Biochemist: The target is the bacterial protein ORF17: MKKIYSYPSILTKENDGITVTFPNFKGCISCGYTFEEAIKNGKQALGLHINGLIEDNEVLSDPKEIKNIKLYENQKIEFIEVEIEE

The starting design is a 71-residue minibinder: QEDFPAKAPKFASFFAKSKKARKIVEKFAKIEGENEEEFVDDLYEVFKKENDDVDKEDVYKFAKIVLRNLQ

This is the structural model for those sequences.
Amino acid sequence: MKKIYSYPSILTKENDGITVTFPNFKGCISCGYTFEEAIKNGKQALGLHINGLIEDNEVLSDPKEIKNIKLYENQKIEFIEVEIEE
Amino acid sequence: QEDFPAKAPKFASFFAKSKKARKIVEKFAKIEGENEEEFVDDLYEVFKKENDDVDKEDVYKFAKIVLRNLQ
Repeated sequence: MKKIYSYPSILTKENDGITVTFPNFKGCISCGYTFEEAIKNGKQALGLHINGLIEDNEVLSDPKEIKNIKLYENQKIEFIEVEIEE
Repeated sequence: QEDFPAKAPKFASFFAKSKKARKIVEKFAKIEGENEEEFVDDLYEVFKKENDDVDKEDVYKFAKIVLRNLQ
């Protein structure tokens, strides 16, 4: 059975690219040269991270509420969806 | 030679598959204070052990991003 997970990501514009981080998953990080590439890479990273947690029988945290996410001027939020086979 | 943004998908994939790397991040998420060098060294040893092509400079960049997001 397939299940869809959606988590907020933070896109950070830096001098040499865009970094993607996830408030819910501190080690789930990716990058790209453009926002589109960073989002694509971030989706792959999120899917792998969630699969790893499920394989380890760990609890997935609920998506963090946007009001609890502090953003700086070079950042924006992008919700990223992944489909996981369970 | 590729710079870090081009290498990031490989780092993300390896990190996601490594329970040891996740446990290192969890360990340092509970610790306050200056522990950057220890975190980087621990993470680099895990990456190097499982990957021949890991550049320590890239691990430093990855680790600094993680540490900023722990706070």

How does it sit?

Structural biologist: Every structure and outcome here is computed, not measured. The binder's first helix lies along the target's Ser30 to Tyr33 and reaches Leu48. Its second helix meets the target's Lys26, His49 and Asp56, while its fourth covers Thr19, Thr21 and Ile29 on the target's strands.

Biochemist: The binder's Pro9, in helix 1, rests against target Asn41. Could asparagine in its place cost some grip?

Structural biologist: No, the predicted grip tightens, and this mutant becomes the incumbent, the design that further changes build on. Asn9 still touches Asn41, and binder Val66 gains contact with target Gly27. Replacing proline may relax the helix.

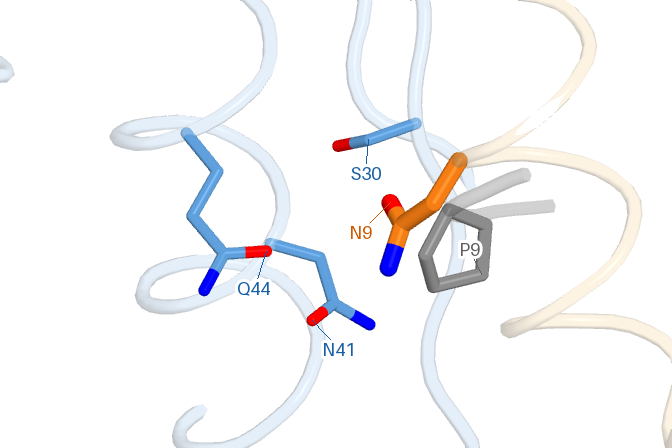
Asparagine in place of Pro9 near target Ser30, Asn41 and Gln44, with the old side chain gray, the new one orange and target residues blue. Dashes in these pictures mark polar contacts in a single prediction; the description keeps to bonds found in a majority of the models.

Biochemist: Arg22, in binder helix 2, touches target Leu53 and forms salt bridges with Asp56 and Glu58. Is tyrosine there better, worse or the same?

Structural biologist: Far worse in the prediction, with no reliable placement of the binder. Neutral tyrosine cannot replace those salt bridges, which probably explains it.

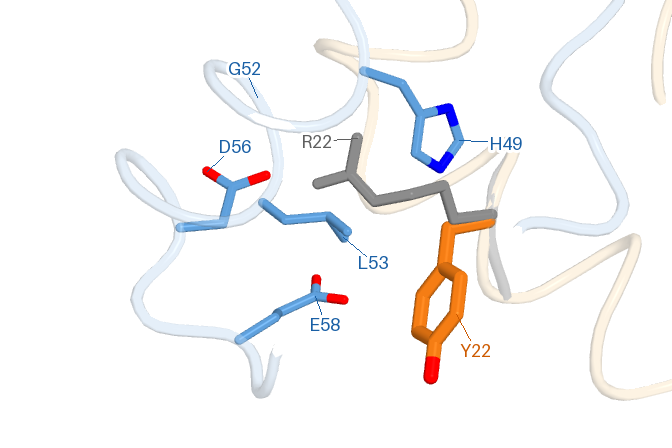
Tyrosine in place of Arg22, laid onto the earlier design's pose, near target His49, Leu53, Asp56 and Glu58.

Biochemist: Ala12, in binder helix 1, grazes target Ile29 and Ala45. Would asparagine help or hurt?

Structural biologist: It is predicted to hurt. Asn12 hydrogen-bonds to Ile29's backbone and meets Ala45, but binder Ala8 loses target Cys31. A larger residue may nudge the helix out of position.

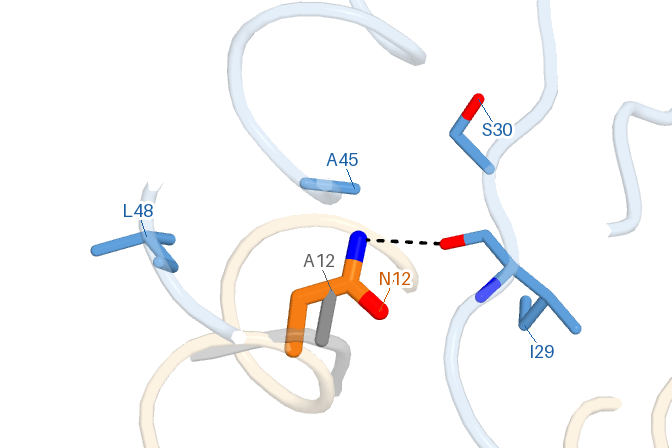
Asparagine in place of Ala12, near target Ile29 and Ala45.

Biochemist: The binder's Ala8 touches target Cys31, its Ser13 brushes target Leu48, and its Glu26 sits near the like-charged target Glu58. How does binding change with leucine, glutamine and arginine in their respective places?

Structural biologist: Predicted binding erodes. Leu8 adds target Ile29, Gln13 settles against Leu48 and Arg26 pairs with Glu58, yet binder Pro5 and Val66 lose target Gly32 and Gly27. Local gains may disturb the wider fit, though no single change can be blamed.

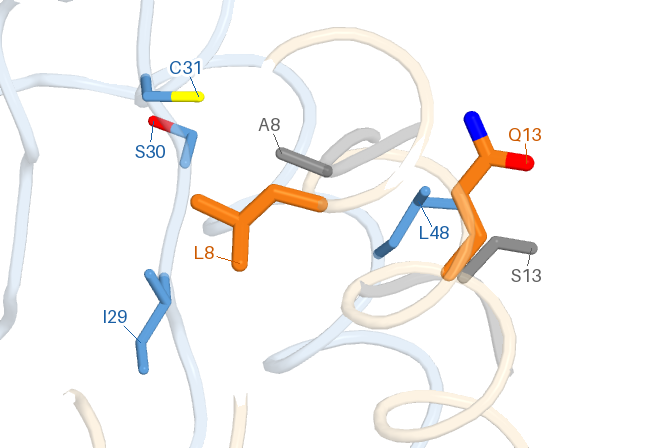
Leucine in place of Ala8 and glutamine in place of Ser13, near target Ile29, Cys31 and Leu48.

Biochemist: Take tyrosine in place of both Phe15 and Arg22, with leucine in place of Ile65. On the target, Phe15 touches Gly27 and His49, Arg22 holds Asp56 and Glu58, and Ile65 covers Thr19 and Ile29. How is the interaction altered?

Structural biologist: The modelled interaction is greatly diminished, and no trustworthy arrangement emerges. Tyr22 does that alone, so this says little about the other two.

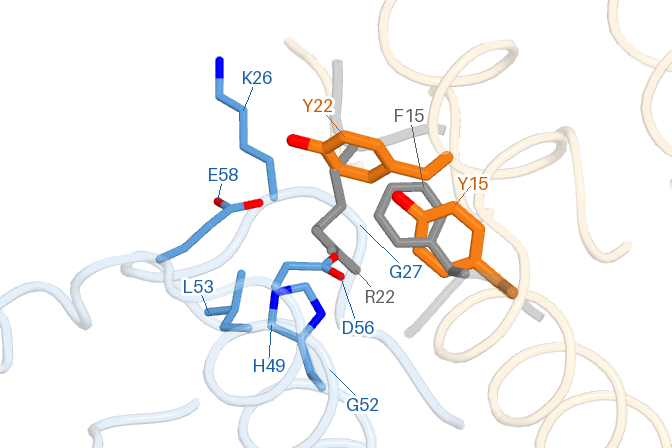
Tyrosine in place of Arg22 and Phe15, near target Gly27, His49, Asp56 and Glu58.

Biochemist: Consider methionine in place of Pro5, glutamine in place of Asn69 and phenylalanine in place of Leu70. Pro5 lies along target Cys31 to Tyr33. The other two, in helix 4, touch target Lys26, with Asn69 also meeting Thr21 and bonding to Phe22's backbone. Gain, loss or neutral?

Structural biologist: A predicted gain, and all three join Asn9 in the incumbent. Met5 also reaches target Gly17, Gln69 adds a hydrogen bond to target Gly27's backbone while giving up one to Lys26, and Phe70 stays against Lys26. Binder Phe62 now touches Gly27 too. Longer reach may help, but the credit cannot be divided.

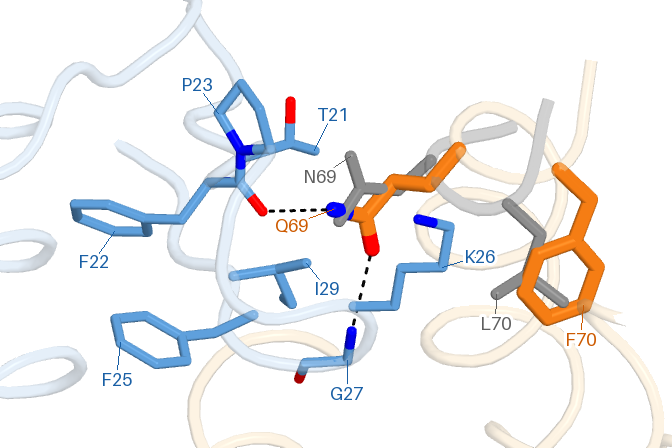
Glutamine in place of Asn69 and phenylalanine in place of Leu70, near target Thr21, Phe22, Lys26 and Gly27.

Biochemist: The binder's Ala8 now only skims target Ile29 and Cys31. Could leucine there, by itself, cost some grip?

Structural biologist: Yes, the computed grip loosens, although Leu8 makes fuller contact with both and binder Ala16 gains target His49. The contacts don't explain the loss; perhaps helix 1 needs to lie close to this strand.

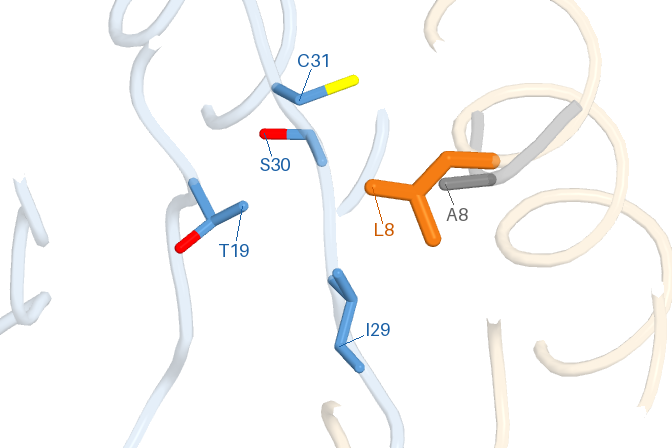
Leucine in place of Ala8, near target Ile29 and Cys31.

Biochemist: What about histidine in place of Phe15, aspartate in place of Glu26 and isoleucine in place of Val66? On the target, Phe15 touches Lys26, Gly27 and His49, Glu26 neighbors Glu58, and Val66 meets Gly27. Better than the incumbent, worse or the same?

Structural biologist: Far worse, as modelled. His15 hydrogen-bonds to Gly27's backbone but loses Lys26 and His49. Asp26 has no lasting contact, Ile66 keeps Gly27, and binder Gln69 trades its bond to target Phe22 for one to Lys26. Losing the broad phenyl ring may matter, but that change isn't isolated.

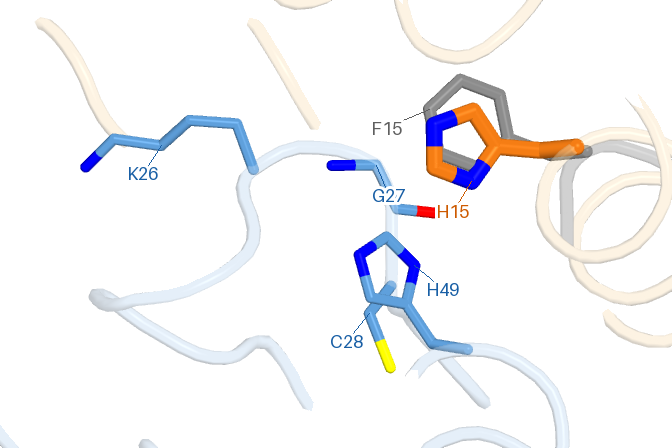
Histidine in place of Phe15, near target Lys26, Gly27 and His49.

Biochemist: Ala29, in binder helix 2, sits against target Lys26. Would valine help or hurt?

Structural biologist: It is expected to hurt badly. Val29 still meets Lys26, but binder Glu2 loses its backbone hydrogen bond to target Tyr33, which binder Asp3 now engages, and binder Phe62 leaves target Gly27. A branched side chain may be too bulky here, and it suits a helix less well.

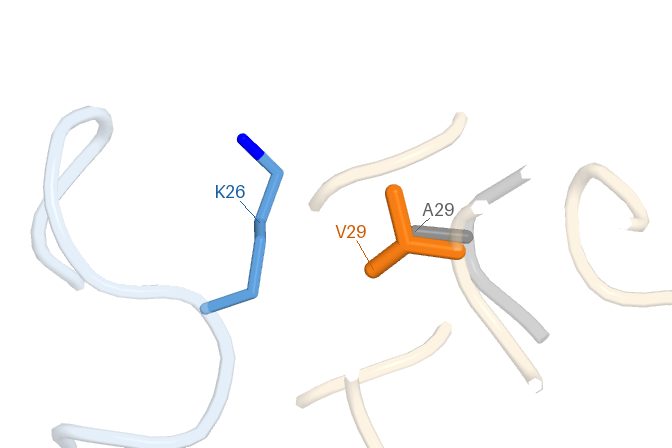
Valine in place of Ala29, beside target Lys26.

Biochemist: Ala16, in binder helix 1, touches target Leu48. Briefly, what does leucine there do to binding?

Structural biologist: It sharply erodes predicted binding. Leu16 adds target Ala45, but binder Phe15 and Arg22 lose target His49 and Leu53, respectively. The extra bulk probably wedges the binder away from the target's helix.

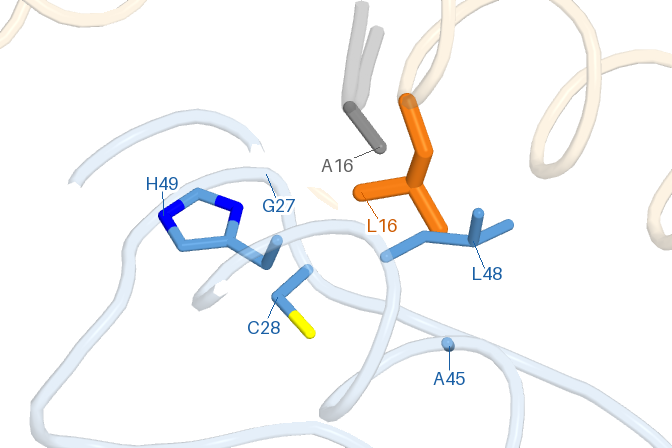
Leucine in place of Ala16, near target Ala45, Leu48 and His49.

Biochemist: The binder's Gln69 touches target Thr21 and Lys26 and bonds to the backbones of Phe22 and Gly27. How does glutamate there alter the interaction?

Structural biologist: The computed interaction is diminished. Glu69 keeps the Gly27 bond and gains one from its backbone to Lys26, but loses Phe22. That plausibly reflects glutamine's amide, which can donate hydrogen bonds where a carboxylate cannot.

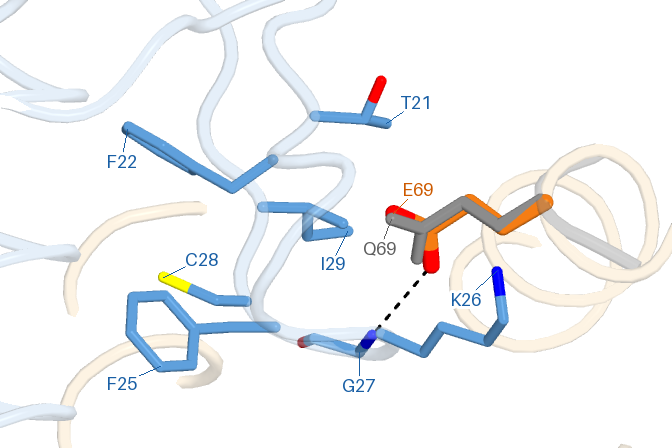
Glutamate in place of Gln69, near target Thr21, Phe22, Lys26 and Gly27.

Biochemist: Take threonine in place of Asp3, valine in place of Ala12 and glutamine in place of Ala16. Asp3, in a loop, has no stable partner, while the alanines touch target Ile29 and Leu48. Gain, loss or neutral?

Structural biologist: A large predicted loss. Thr3 bonds to target Asp16 and Gln16 to Ile29's backbone, but Val12 only brushes the strand, and binder Phe15 and Arg22 again lose target His49 and Leu53. Crowding at the alanine sites seems likely, though the changes aren't separated.

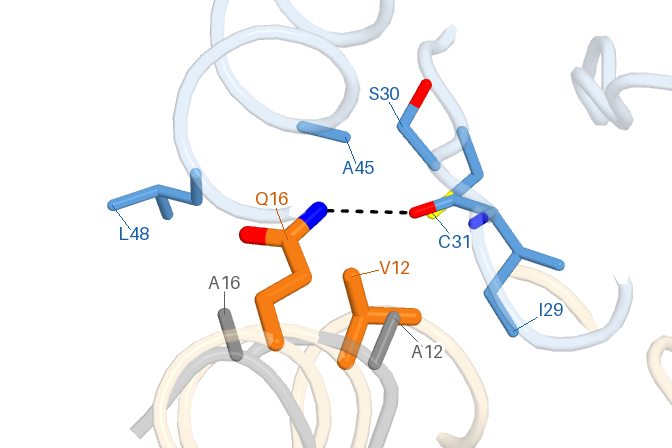
Glutamine in place of Ala16 and valine in place of Ala12, with the old binder laid onto the new pose, near target Ile29, Ala45 and Leu48.

Biochemist: The binder's Glu26 still lies near target Glu58, acid beside acid. Could tyrosine in its place cost some grip?

Structural biologist: Yes, the modelled grip loosens. Tyr26 only grazes target Lys26, His49 and Leu53. Binder Gln69 gains a bond to target Phe25's backbone, while binder Phe62 loses target Gly27. Any repulsion relieved is apparently too small to pay for the change.

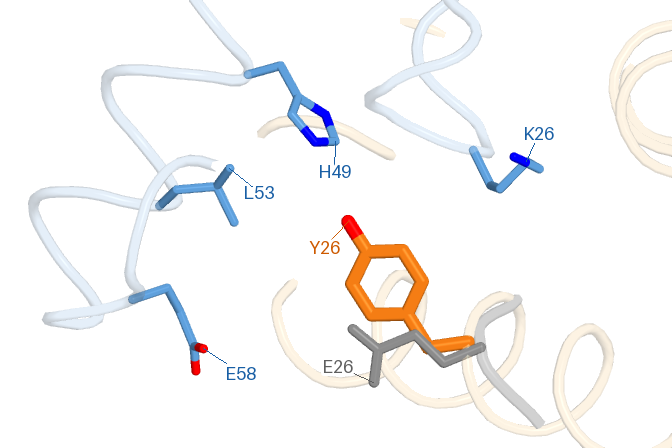
Tyrosine in place of Glu26, near target Lys26, His49, Leu53 and Glu58.

Biochemist: Phe14, in binder helix 1, makes no consistent target contact. Is leucine there better, worse or the same?

Structural biologist: About the same by prediction, so the incumbent stays. Leu14 has no regular partner either, which suggests this position lies outside the interface.

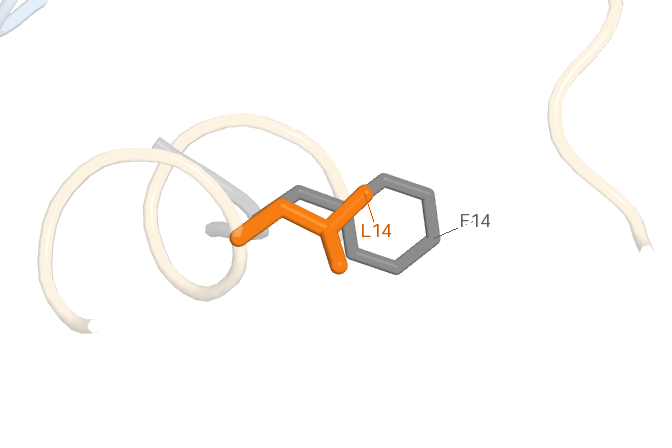
Leucine in place of Phe14, with no target residue close enough to draw.

Biochemist: The binder's Arg22 rests on target His49 and Leu53 while bridging to Asp56 and Glu58. Would glutamine help or hurt?

Structural biologist: It hurts predicted binding severely. Gln22 holds none of those contacts. With tyrosine also faring so poorly, arginine's charge and reach both look important.

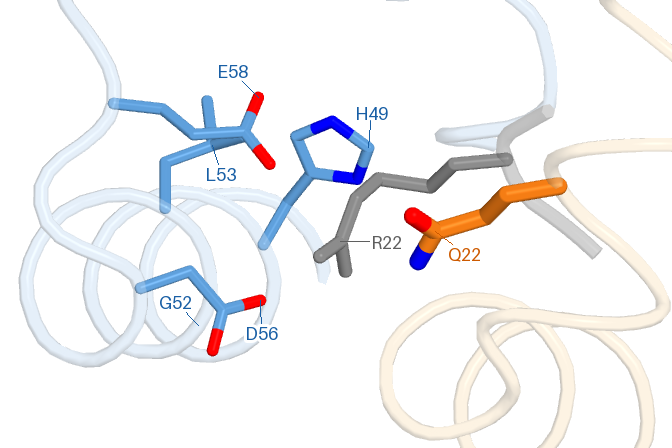
Glutamine in place of Arg22, near target His49, Leu53, Asp56 and Glu58.

Biochemist: Phe70, in binder helix 4, leans on target Lys26. How does tyrosine there change binding?

Structural biologist: It erodes computed binding. Tyr70 keeps the Lys26 contact, so the contacts offer no explanation.

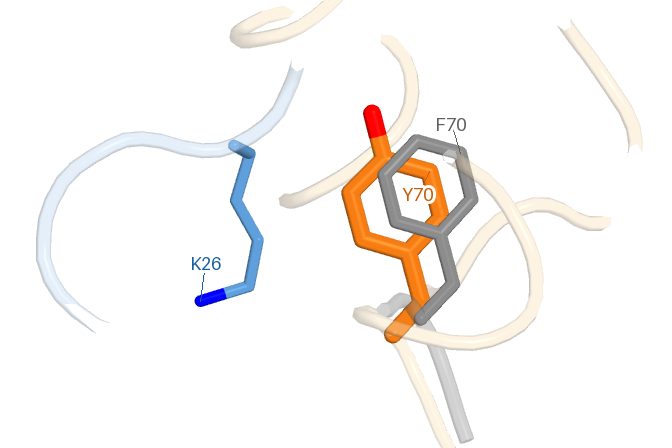
Tyrosine in place of Phe70, beside target Lys26.

Biochemist: Which design comes out best overall?

Structural biologist: The incumbent with Met5, Asn9, Gln69 and Phe70, which is predicted to bind far better than the start. Its interface is confidently modelled, with Asn9 now hydrogen-bonded to target Cys31's backbone.

Its sequence is: QEDFMAKANKFASFFAKSKKARKIVEKFAKIEGENEEEFVDDLYEVFKKENDDVDKEDVYKFAKIVLRQFQ

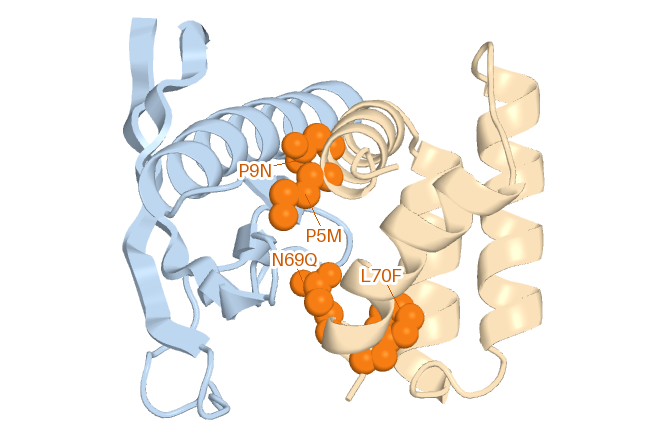
The whole final complex, with the target pale blue, the binder pale orange and side chains that differ from the start as orange spheres.

Biochemist: What does this target want from a binder?

Structural biologist: The predictions favor arginine at binder position 22, facing the target's acidic Asp56 and Glu58. They favor amides at binder positions 9 and 69, where target backbone is available for hydrogen bonds, and phenylalanine over tyrosine at 70. The binder's Met5, Phe15 and Ile65 supply nonpolar contact and its Arg68 pairs with target Glu14, though none is tested alone.

Where the surfaces come close, at binder positions 8, 12, 16 and 29, the predictions favor alanine over each larger residue tried. They argue against bulk there, a neutral residue at 22, an acid at 69 or tyrosine at 26. An extra local contact often comes with a poorer predicted fit overall.